Designing an antibody against a Paenibacillus DUF2642 protein

The target is a DUF2642 domain-containing protein from Paenibacillus, and the sequence used may be just one domain of it. The site combines a short helical stretch, a glycine-rich loop, several strands and the end of the chain.

Target sequence: MSKNSSSGSRSSGNRSGGGNVQSILSQIGVGTPNIRIRTIGTEHTGVYLGITDGSAIINENGVPRYIKLSKITAVEVGV

The binder is an antibody Fv, numbered sequentially along each chain.

Starting design: VH: EVQLVQSGAEVKKPGASVKVSCKASGYSNTIAHFYWVRQAPGQGLEWIGEIFYLNGKTNFNEKFKSRATLTVDTSTSTAYLELSSLRSEDTAVYYCARHGKELYWGQGTLVTVSS VL: DIQMTQSPSSLSASVGDRVTITCKASQNIFDALAWFQQKPGKAPKGLIYSANKLYSGVPSRFSGSGSGTDFTLTISSLQPEDFATYYCQQQFTVPKTFGQGTKVEIK

Predicted structure:
Amino acid sequence: MSKNSSSGSRSSGNRSGGGNVQSILSQIGVGTPNIRIRTIGTEHTGVYLGITDGSAIINENGVPRYIKLSKITAVEVGV
Amino acid sequence: EVQLVQSGAEVKKPGASVKVSCKASGYSNTIAHFYWVRQAPGQGLEWIGEIFYLNGKTNFNEKFKSRATLTVDTSTSTAYLELSSLRSEDTAVYYCARHGKELYWGQGTLVTVSS
Amino acid sequence: DIQMTQSPSSLSASVGDRVTITCKASQNIFDALAWFQQKPGKAPKGLIYSANKLYSGVPSRFSGSGSGTDFTLTISSLQPEDFATYYCQQQFTVPKTFGQGTKVEIK
């Protein structure tokens, strides 16, 4: 069972994939490897470093990649 | 609420293997990611490796990769650490942890390796 | 492997004191730093992740700061239940190494 109590205070107000993406990403522990984040035309795979200023962060081979939540089309776990 | 309950203490001889279980209850299978840490008596924490519940993908600390096996039994919601070719320096408390938005720990399993 | 060095190795303080523990990474880990509390005979407990974010249920007297290589855990007003050993852990890359620990004793 997820420990996500009803604390999703910043997830409302956007009916597109952005709010749903943030909710999904919040279930991934910071430091989890083997996470792929896809956008239209690109993807990044690595260690999930959390969300800062509307972007998800992936350490991809030593390079932190900042990916706007509004651009994310898929999140894959265990790749 | 997630609870992790580990198997009981073990006493082993050098060269043997040990298999420690970690059973999750209250578990959500939305995202499941487990890792293992050990702590030798009077020492700090040492990261061993991790496993993804849904597809069994693993990553290891290279120190343990040749001797450690991580598995999951989805029918019983149980993760396992097996460590082979045991040595006296493997004497430690072994902890499992479930890593997600929150971090939950098992109670620890003492493994004693003595000649 | 990224080495994590904590300071001090141990300290004694009185109830109500402000306690500061530092952690230094051997290379840039950005903000991928967690802090754990462990009491004797118990499993570790997560306190802080991403350098400064508290896990659910962690008292607000605990705070974290820093980025890059230098990080600090602060207990603003030490309580009797804060007697424990504290560990930092980098979560930037595998293996997710821990610092050696800082033992906090209440006078």
């Amino acid at each position: 069972m997820s420990k996500n109590s009803s604390s999703g205070s910043r997830s409302s107000g956007n009916r597109s994939g952005g709010g749903n993406v943030q909710s999904i990403l919040s279930q991934i522990g910071v430091g989890t490897p083997n996470i792929r984040i896809r956008t239209i035309g690109t993807e990044h795979t690595g260690v999930y470093l959390g969300i800062t200023d509307g972007s998800a962060i992936i350490n991809e081979n030593g390079v932190p990649r900042y990916i706007k939540l509004s651009k994310i089309t898929a999140v894959e776990v265990g790749v | 609420e997630v609870q992790l309950v580990q198997s009981g203490a073990e006493v082993k001889k050098p060269g043997a293997s040990v298999k420690v279980s970690c059973k999750a209850s209250g578990y959500s299978n939305t995202i499941a990611h487990f890792y293992w840490v050990r702590q030798a008596p009077g020492q700090g924490l040492e990261w061993i490796g991790e496993i993804f519940y849904l597809n069994g993908k693993t990553n290891f600390n290279e120190k343990f990769k040749s001797r450690a096996t991580l598995t999951v039994d989805t029918s019983t919601s149980t993760a396992y650490l097996e460590l082979s070719s045991l040595r006296s320096e493997d004497t430690a408390v072994y902890y499992c942890a479930r890593h997600g938005k929150e971090l939950y720990w098992g109670q620890g399993t003492l493994v004693t390796v003595s000649s | 492997d990224i080495q994590m060095t904590q300071s001090p190795s141990s300290l004694s303080a009185s109830v109500g004191d402000r306690v500061t523990i530092t952690c230094k990474a051997s290379q840039n880990i950005f903000d991928a730093l967690a802090w754990f509390q462990q009491k004797p005979g118990k499993a570790p407990k997560g306190l802080i992740y991403s350098a400064n974010k508290l896990y659910s249920g962690v008292p607000s007297r605990f705070s974290g700061s820093g980025s890059g290589t230098d990080f600090t855990l602060t207990i603003s007003s030490l309580q009797p239940e804060d007697f424990a050993t504290y560990y930092c852990q980098q979560q930037f890359t595998v293996p997710k190494t821990f610092g050696q620990g800082t033992k906090v004793e209440i006078k």

Every structure and outcome here is computed, not measured. A script picks the changes, and each variant is built on and compared with the incumbent, the best design so far.

The first variant combines heavy-chain Asn55Tyr with light-chain Ser50Trp and is predicted to bind much worse. Asn55 hydrogen-bonds to the backbone of target Gly78, while Ser50 only grazes target Val30 and Leu49. The two large rings may not fit, but the variant has no reliable modelled pose to inspect. The starting design stays.

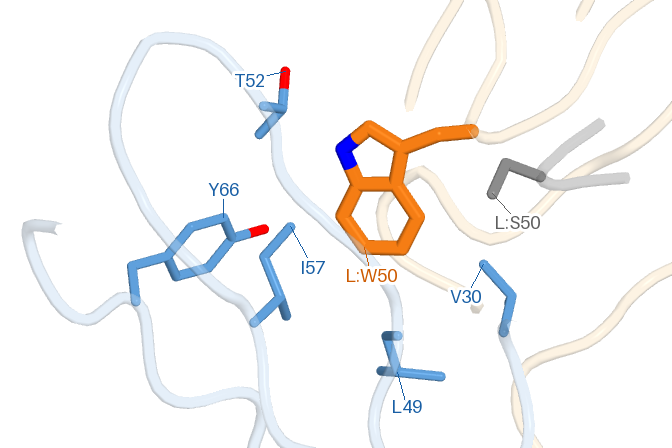
Light-chain Ser50Trp near target Val30, Leu49 and Thr52, with the old side chain gray, the new one orange and the target's residues blue. Each close-up shows one of several predicted models, with close polar atoms joined by dashes; a bond that most other predictions lack is treated as absent in the text.

Next come heavy-chain Phe52Leu and Lys57Arg with light-chain Gln91Phe, and the modelled interaction gets stronger. Leu52 keeps only Pro33 and Asn34 of the phenylalanine's five target partners, while Arg57 adds a hydrogen bond to the target's Val79 backbone. Where Gln91 made glancing contact, Phe91 rests against target Val30, Gly31 and Leu49, a greasy patch that plausibly suits a ring. The pose also shifts, and no single change can take the credit. All three carry forward.

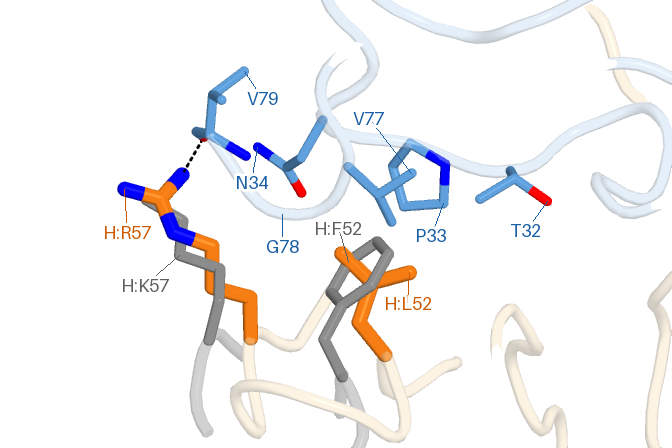
Heavy-chain Phe52Leu and Lys57Arg beside target Pro33, Asn34 and Val79.

Light-chain Phe92Tyr, on its own, is predicted to bind worse. Both rings lie against target Leu49 and Asn59, with a backbone hydrogen bond to the latter. Tyrosine trades packing on target Gly62 for a hydrogen bond to its backbone, which may not repay the cost of pulling a hydroxyl out of water.

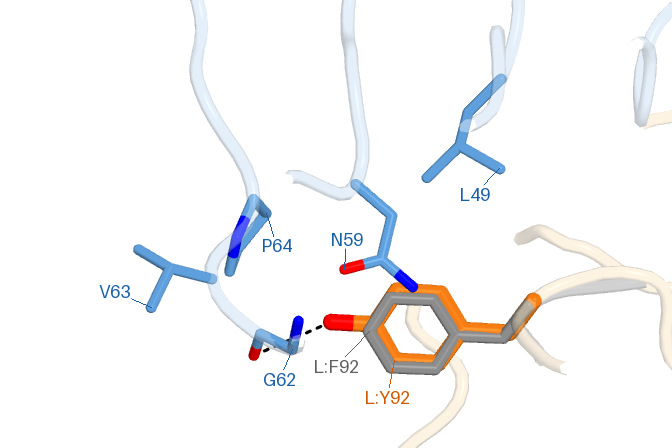
Light-chain Phe92Tyr with target Leu49, Asn59 and Gly62.

With heavy-chain Leu52Ile and Arg57Lys plus light-chain Lys53Asp, the modelled interaction weakens. Ile52 loses target Asn34, although Lys57 retains the bond to target Val79. Light-chain Lys53 donates a hydrogen bond to the target's Ile51 backbone; aspartate, shorter and normally an acceptor, finds no lasting contact. Either loss could contribute.

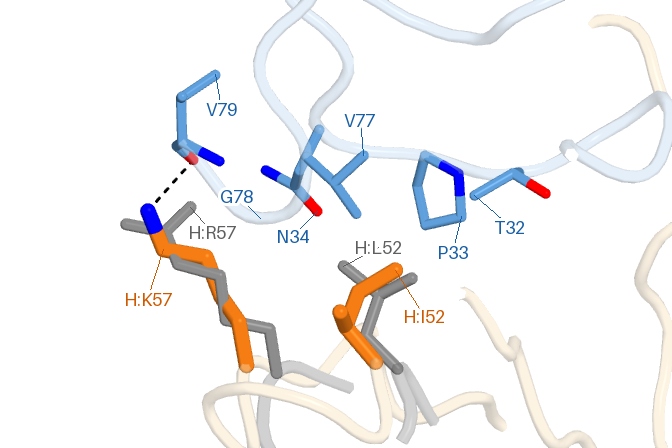
Heavy-chain Leu52Ile and Arg57Lys near target Pro33, Asn34 and Val79.

Heavy-chain Ile31Leu is predicted to bind better. This CDR-H1 position keeps target Gln27 and Ile28 and swaps Val77 for Ile24, while nearby heavy-chain Asn29 gains a bond to the Gln27 backbone. Leucine branches farther from the main chain, which may fit better against the helix, although a few contacts elsewhere are lost. This becomes the incumbent.

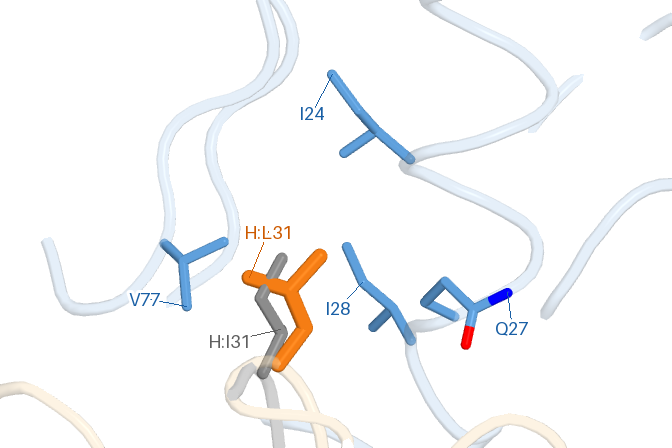
Heavy-chain Ile31Leu among target Ile24, Gln27, Ile28 and Val77.

Three heavy-chain changes, His33Leu, Leu52Gln and Gly100Ser, make the modelled interaction far weaker. Leu33 cannot reproduce histidine's hydrogen bond to target Thr32 and sits on Pro33 instead. Gln52 and Ser100 form bonds to the target backbone at Pro33 and Gly29, but heavy-chain Asn59 loses hold of target Pro33 and Asn34. The new bonds apparently do not compensate.

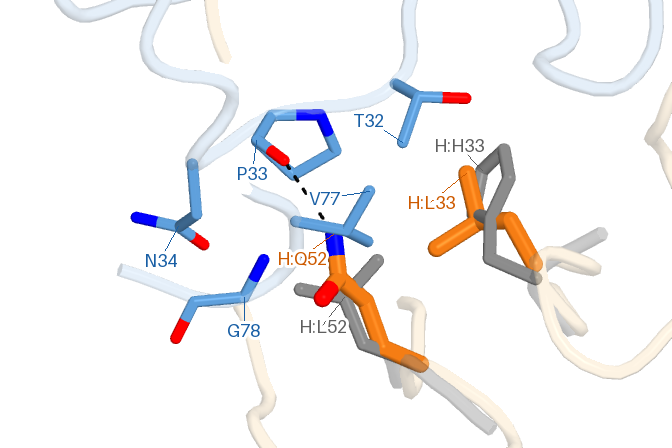
Heavy-chain Leu52Gln and His33Leu around target Thr32, Pro33 and Asn34.

Pairing heavy-chain Arg57Lys with Gly100Asn gives a variant predicted to bind worse. Lys57 keeps the bond to target Val79 but leaves Asn34. Asn100 gains a backbone bond to target Gly29, while heavy-chain Asn29 lets go of target Gln27. Losing glycine's flexibility could matter, but the changes cannot be separated.

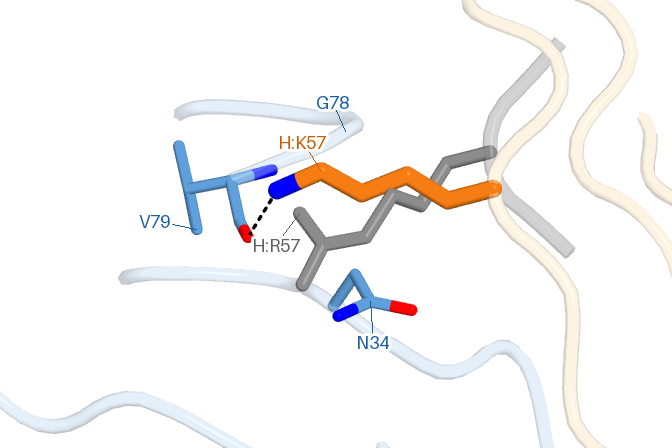
Heavy-chain Arg57Lys beside target Asn34, Gly78 and Val79.

Heavy-chain His99Asn strengthens the modelled interaction. In CDR-H3, histidine leans on target Gly29 and Val30; asparagine keeps Gly29 and hydrogen-bonds to the Val30 backbone. A glycine-rich loop leaves its main chain accessible, which probably suits a small amide. Although the bonds from heavy-chain Asn29 and His33 to target Gln27 and Thr32 drop out, Asn99 joins the incumbent.

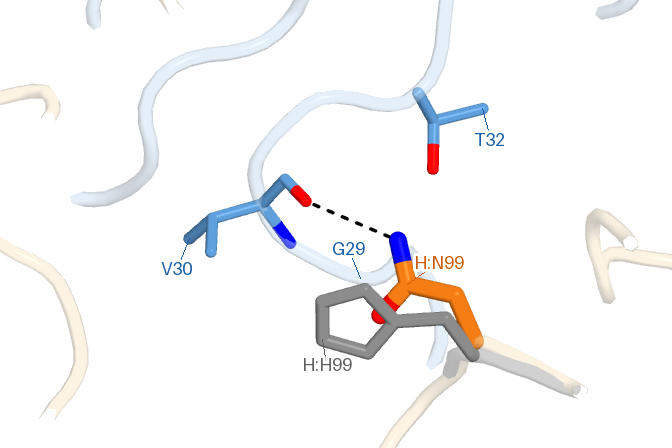
Heavy-chain His99Asn against target Gly29, Val30 and Thr32.

Heavy-chain Leu52Tyr with light-chain Phe91Gln is predicted to bind much worse. Tyr52 leaves target Pro33 and Asn34 for Thr32, Val77 and Gly78, and Gln91 only skims the patch that phenylalanine covers. This roughly undoes two earlier changes, supporting the Leu52 and Phe91 pair without showing which matters more.

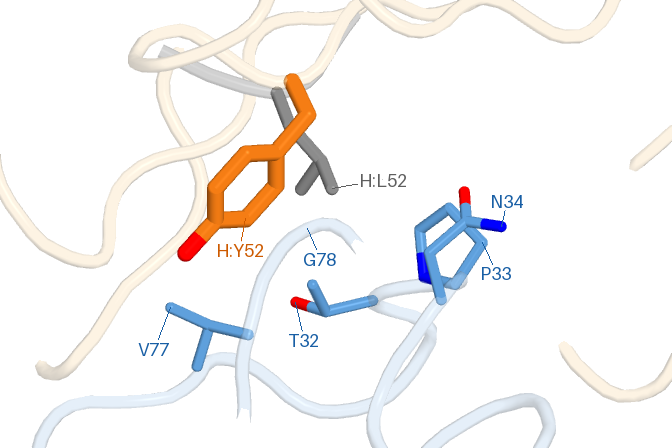
Heavy-chain Leu52Tyr near target Thr32, Pro33, Val77 and Gly78.

Under heavy-chain His33Tyr and Arg57Met, the modelled interaction gets weaker. Tyr33 keeps histidine's packing and adds hydrogen bonds to target Asn34 and the Pro33 backbone. Met57 gives up the bond to target Val79 but lies along Asn34, Gly78 and Val79. The interface looks richer, so the contacts do not explain the result.

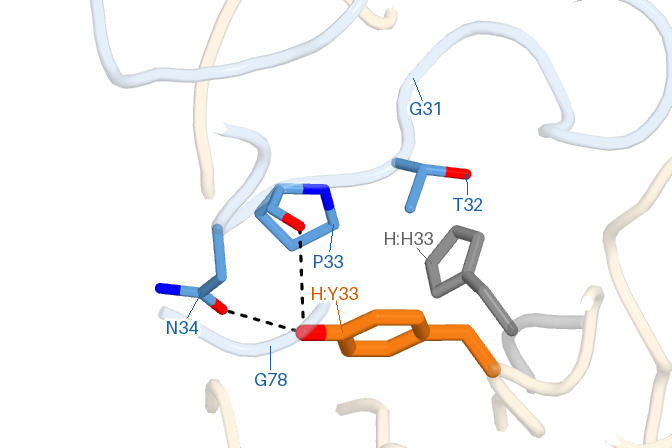
Heavy-chain His33Tyr with target Thr32, Pro33 and Asn34.

Light-chain Phe92Tyr, now on the incumbent carrying heavy-chain Leu31 and Asn99, is predicted to bind worse. Packing on target Gly62 again gives way to a hydrogen bond, reinforcing the inference that this spot prefers an unadorned ring.

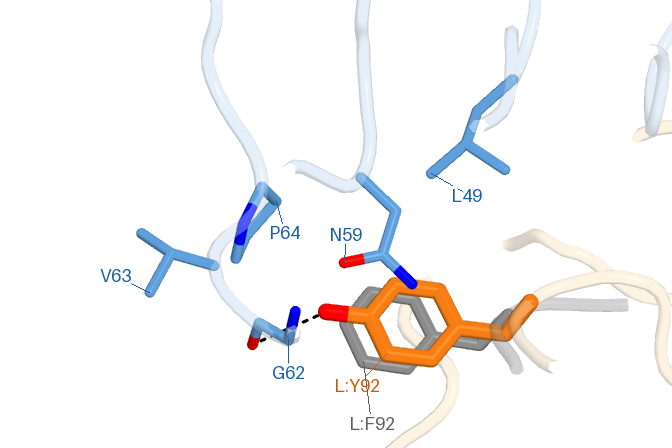
Light-chain Phe92Tyr beside target Leu49, Asn59, Gly62 and Pro64.

Heavy-chain Asn59Ala and light-chain Phe92Val together weaken the modelled interaction sharply. Alanine loses what little contact asparagine has with target Pro33 and Asn34. Val92 keeps the backbone bond to the target's Asn59 but none of the ring's packing, which is probably the larger loss.

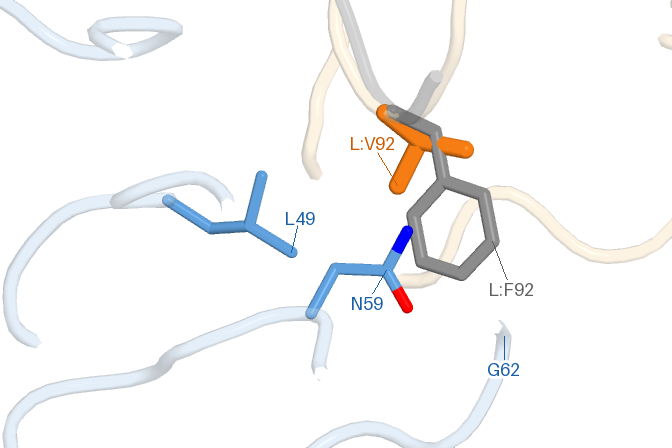
Light-chain Phe92Val facing target Leu49, Asn59 and Gly62.

The single change light-chain Ala32Leu is predicted to bind worse. Alanine hardly reaches target Leu49, whereas leucine presses on both it and target Asn59. However, light-chain Phe30 loses target Pro64, and the heavy-chain contacts rearrange. The extra bulk may be nudging its neighbours out of place.

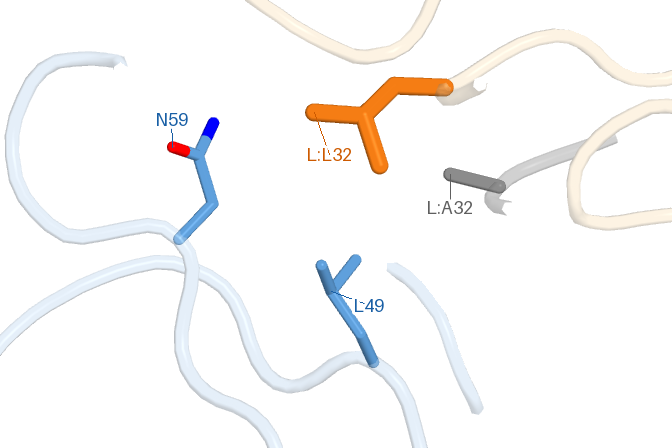
Light-chain Ala32Leu next to target Leu49 and Asn59.

Combining light-chain Phe92Tyr and Lys96His makes the modelled interaction much weaker. Tyr92 behaves as before, while His96 merely rests on target Gly31, losing lysine's hydrogen bond to its backbone. Since tyrosine alone costs less, losing that long, charged donor probably adds to the penalty.

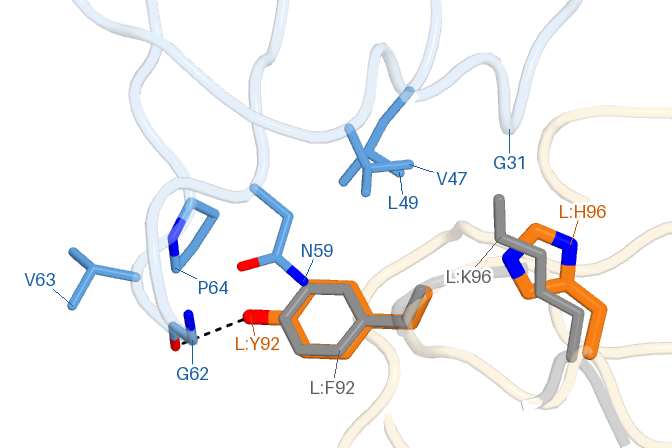
Light-chain Phe92Tyr and Lys96His with target Gly31, Leu49, Asn59 and Gly62.

A variant with heavy-chain Arg57Ser and light-chain Ser50Ile and Phe91Thr is predicted to bind far worse. Ser57 loses the bond to target Val79 and scarcely meets Asn34. Ile50 gains packing on target Val30, but Thr91 only brushes Val30, Gly31 and Leu49. Uncovering that patch is a plausible cause, though not an isolated one.

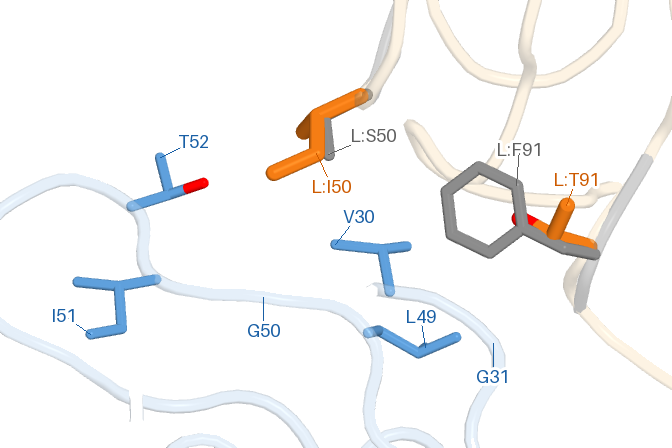
Light-chain Phe91Thr and Ser50Ile near target Val30, Gly31 and Leu49, with the old binder laid onto the new pose.

With heavy-chain Arg57Ile and light-chain Val94Thr, the modelled interaction gets stronger. Ile57 trades target Asn34 and the Val79 bond for packing on Gly78, and heavy-chain His33 and Asn59 regain hydrogen bonds to target Thr32 and Asn34. The compact isoleucine may let these neighbours settle. Light-chain position 94 has no stable target contact either way, though an indirect effect remains possible. Both changes are kept.

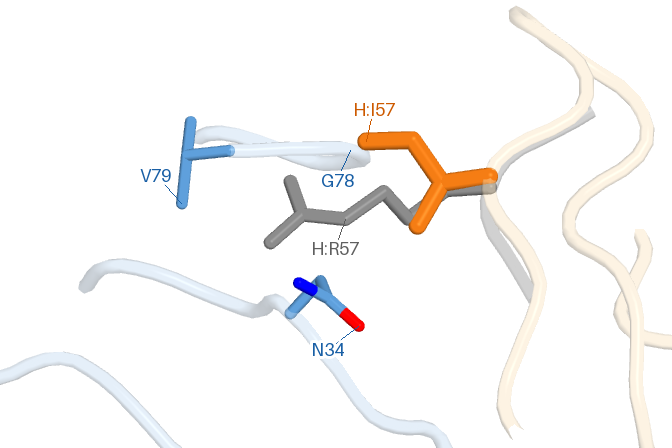
Heavy-chain Arg57Ile beside target Asn34, Gly78 and Val79.

That variant is the best overall, with a confidently modelled interface, and is predicted to bind far better than the start. It carries heavy-chain Ile31Leu, Phe52Leu, Lys57Ile and His99Asn, and light-chain Gln91Phe and Val94Thr.

Final design: VH: EVQLVQSGAEVKKPGASVKVSCKASGYSNTLAHFYWVRQAPGQGLEWIGEILYLNGITNFNEKFKSRATLTVDTSTSTAYLELSSLRSEDTAVYYCARNGKELYWGQGTLVTVSS VL: DIQMTQSPSSLSASVGDRVTITCKASQNIFDALAWFQQKPGKAPKGLIYSANKLYSGVPSRFSGSGSGTDFTLTISSLQPEDFATYYCQQFFTTPKTFGQGTKVEIK

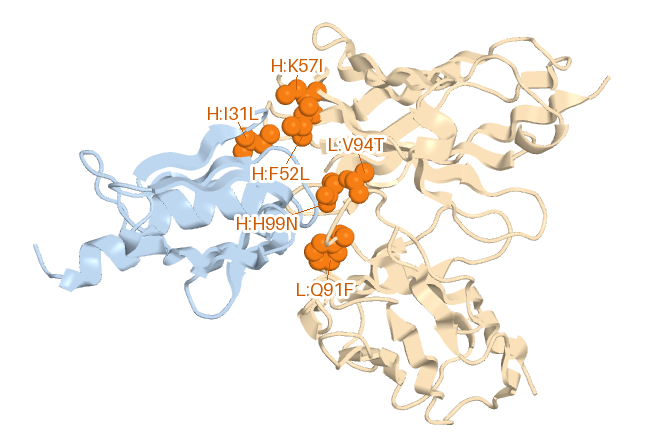
The final complex, with the target pale blue, the binder pale orange and side chains that differ from the start as orange spheres.

The predictions favor a binder that covers the target's hydrophobic patch and hydrogen-bonds to its exposed backbone. On the light chain, that means phenylalanines at 91 and 92 around target Leu49, with Lys53 and Lys96 reaching the target backbone at Ile51 and Gly31. On the heavy chain, single changes support Leu31 beside target Gln27 and Asn99 at the Val30 backbone. The evidence for heavy-chain His33 and Leu52 around target Thr32 and Pro33, and for Asn55 and Ile57 at target Gly78, comes only from combined changes.

The predictions argue against a hydroxyl on the ring at light-chain 92 and extra bulk at light-chain 32 and, less directly, against replacing either light-chain phenylalanine with something smaller. An added hydrogen bond is not enough by itself, since several variants gain one and are still predicted to bind worse.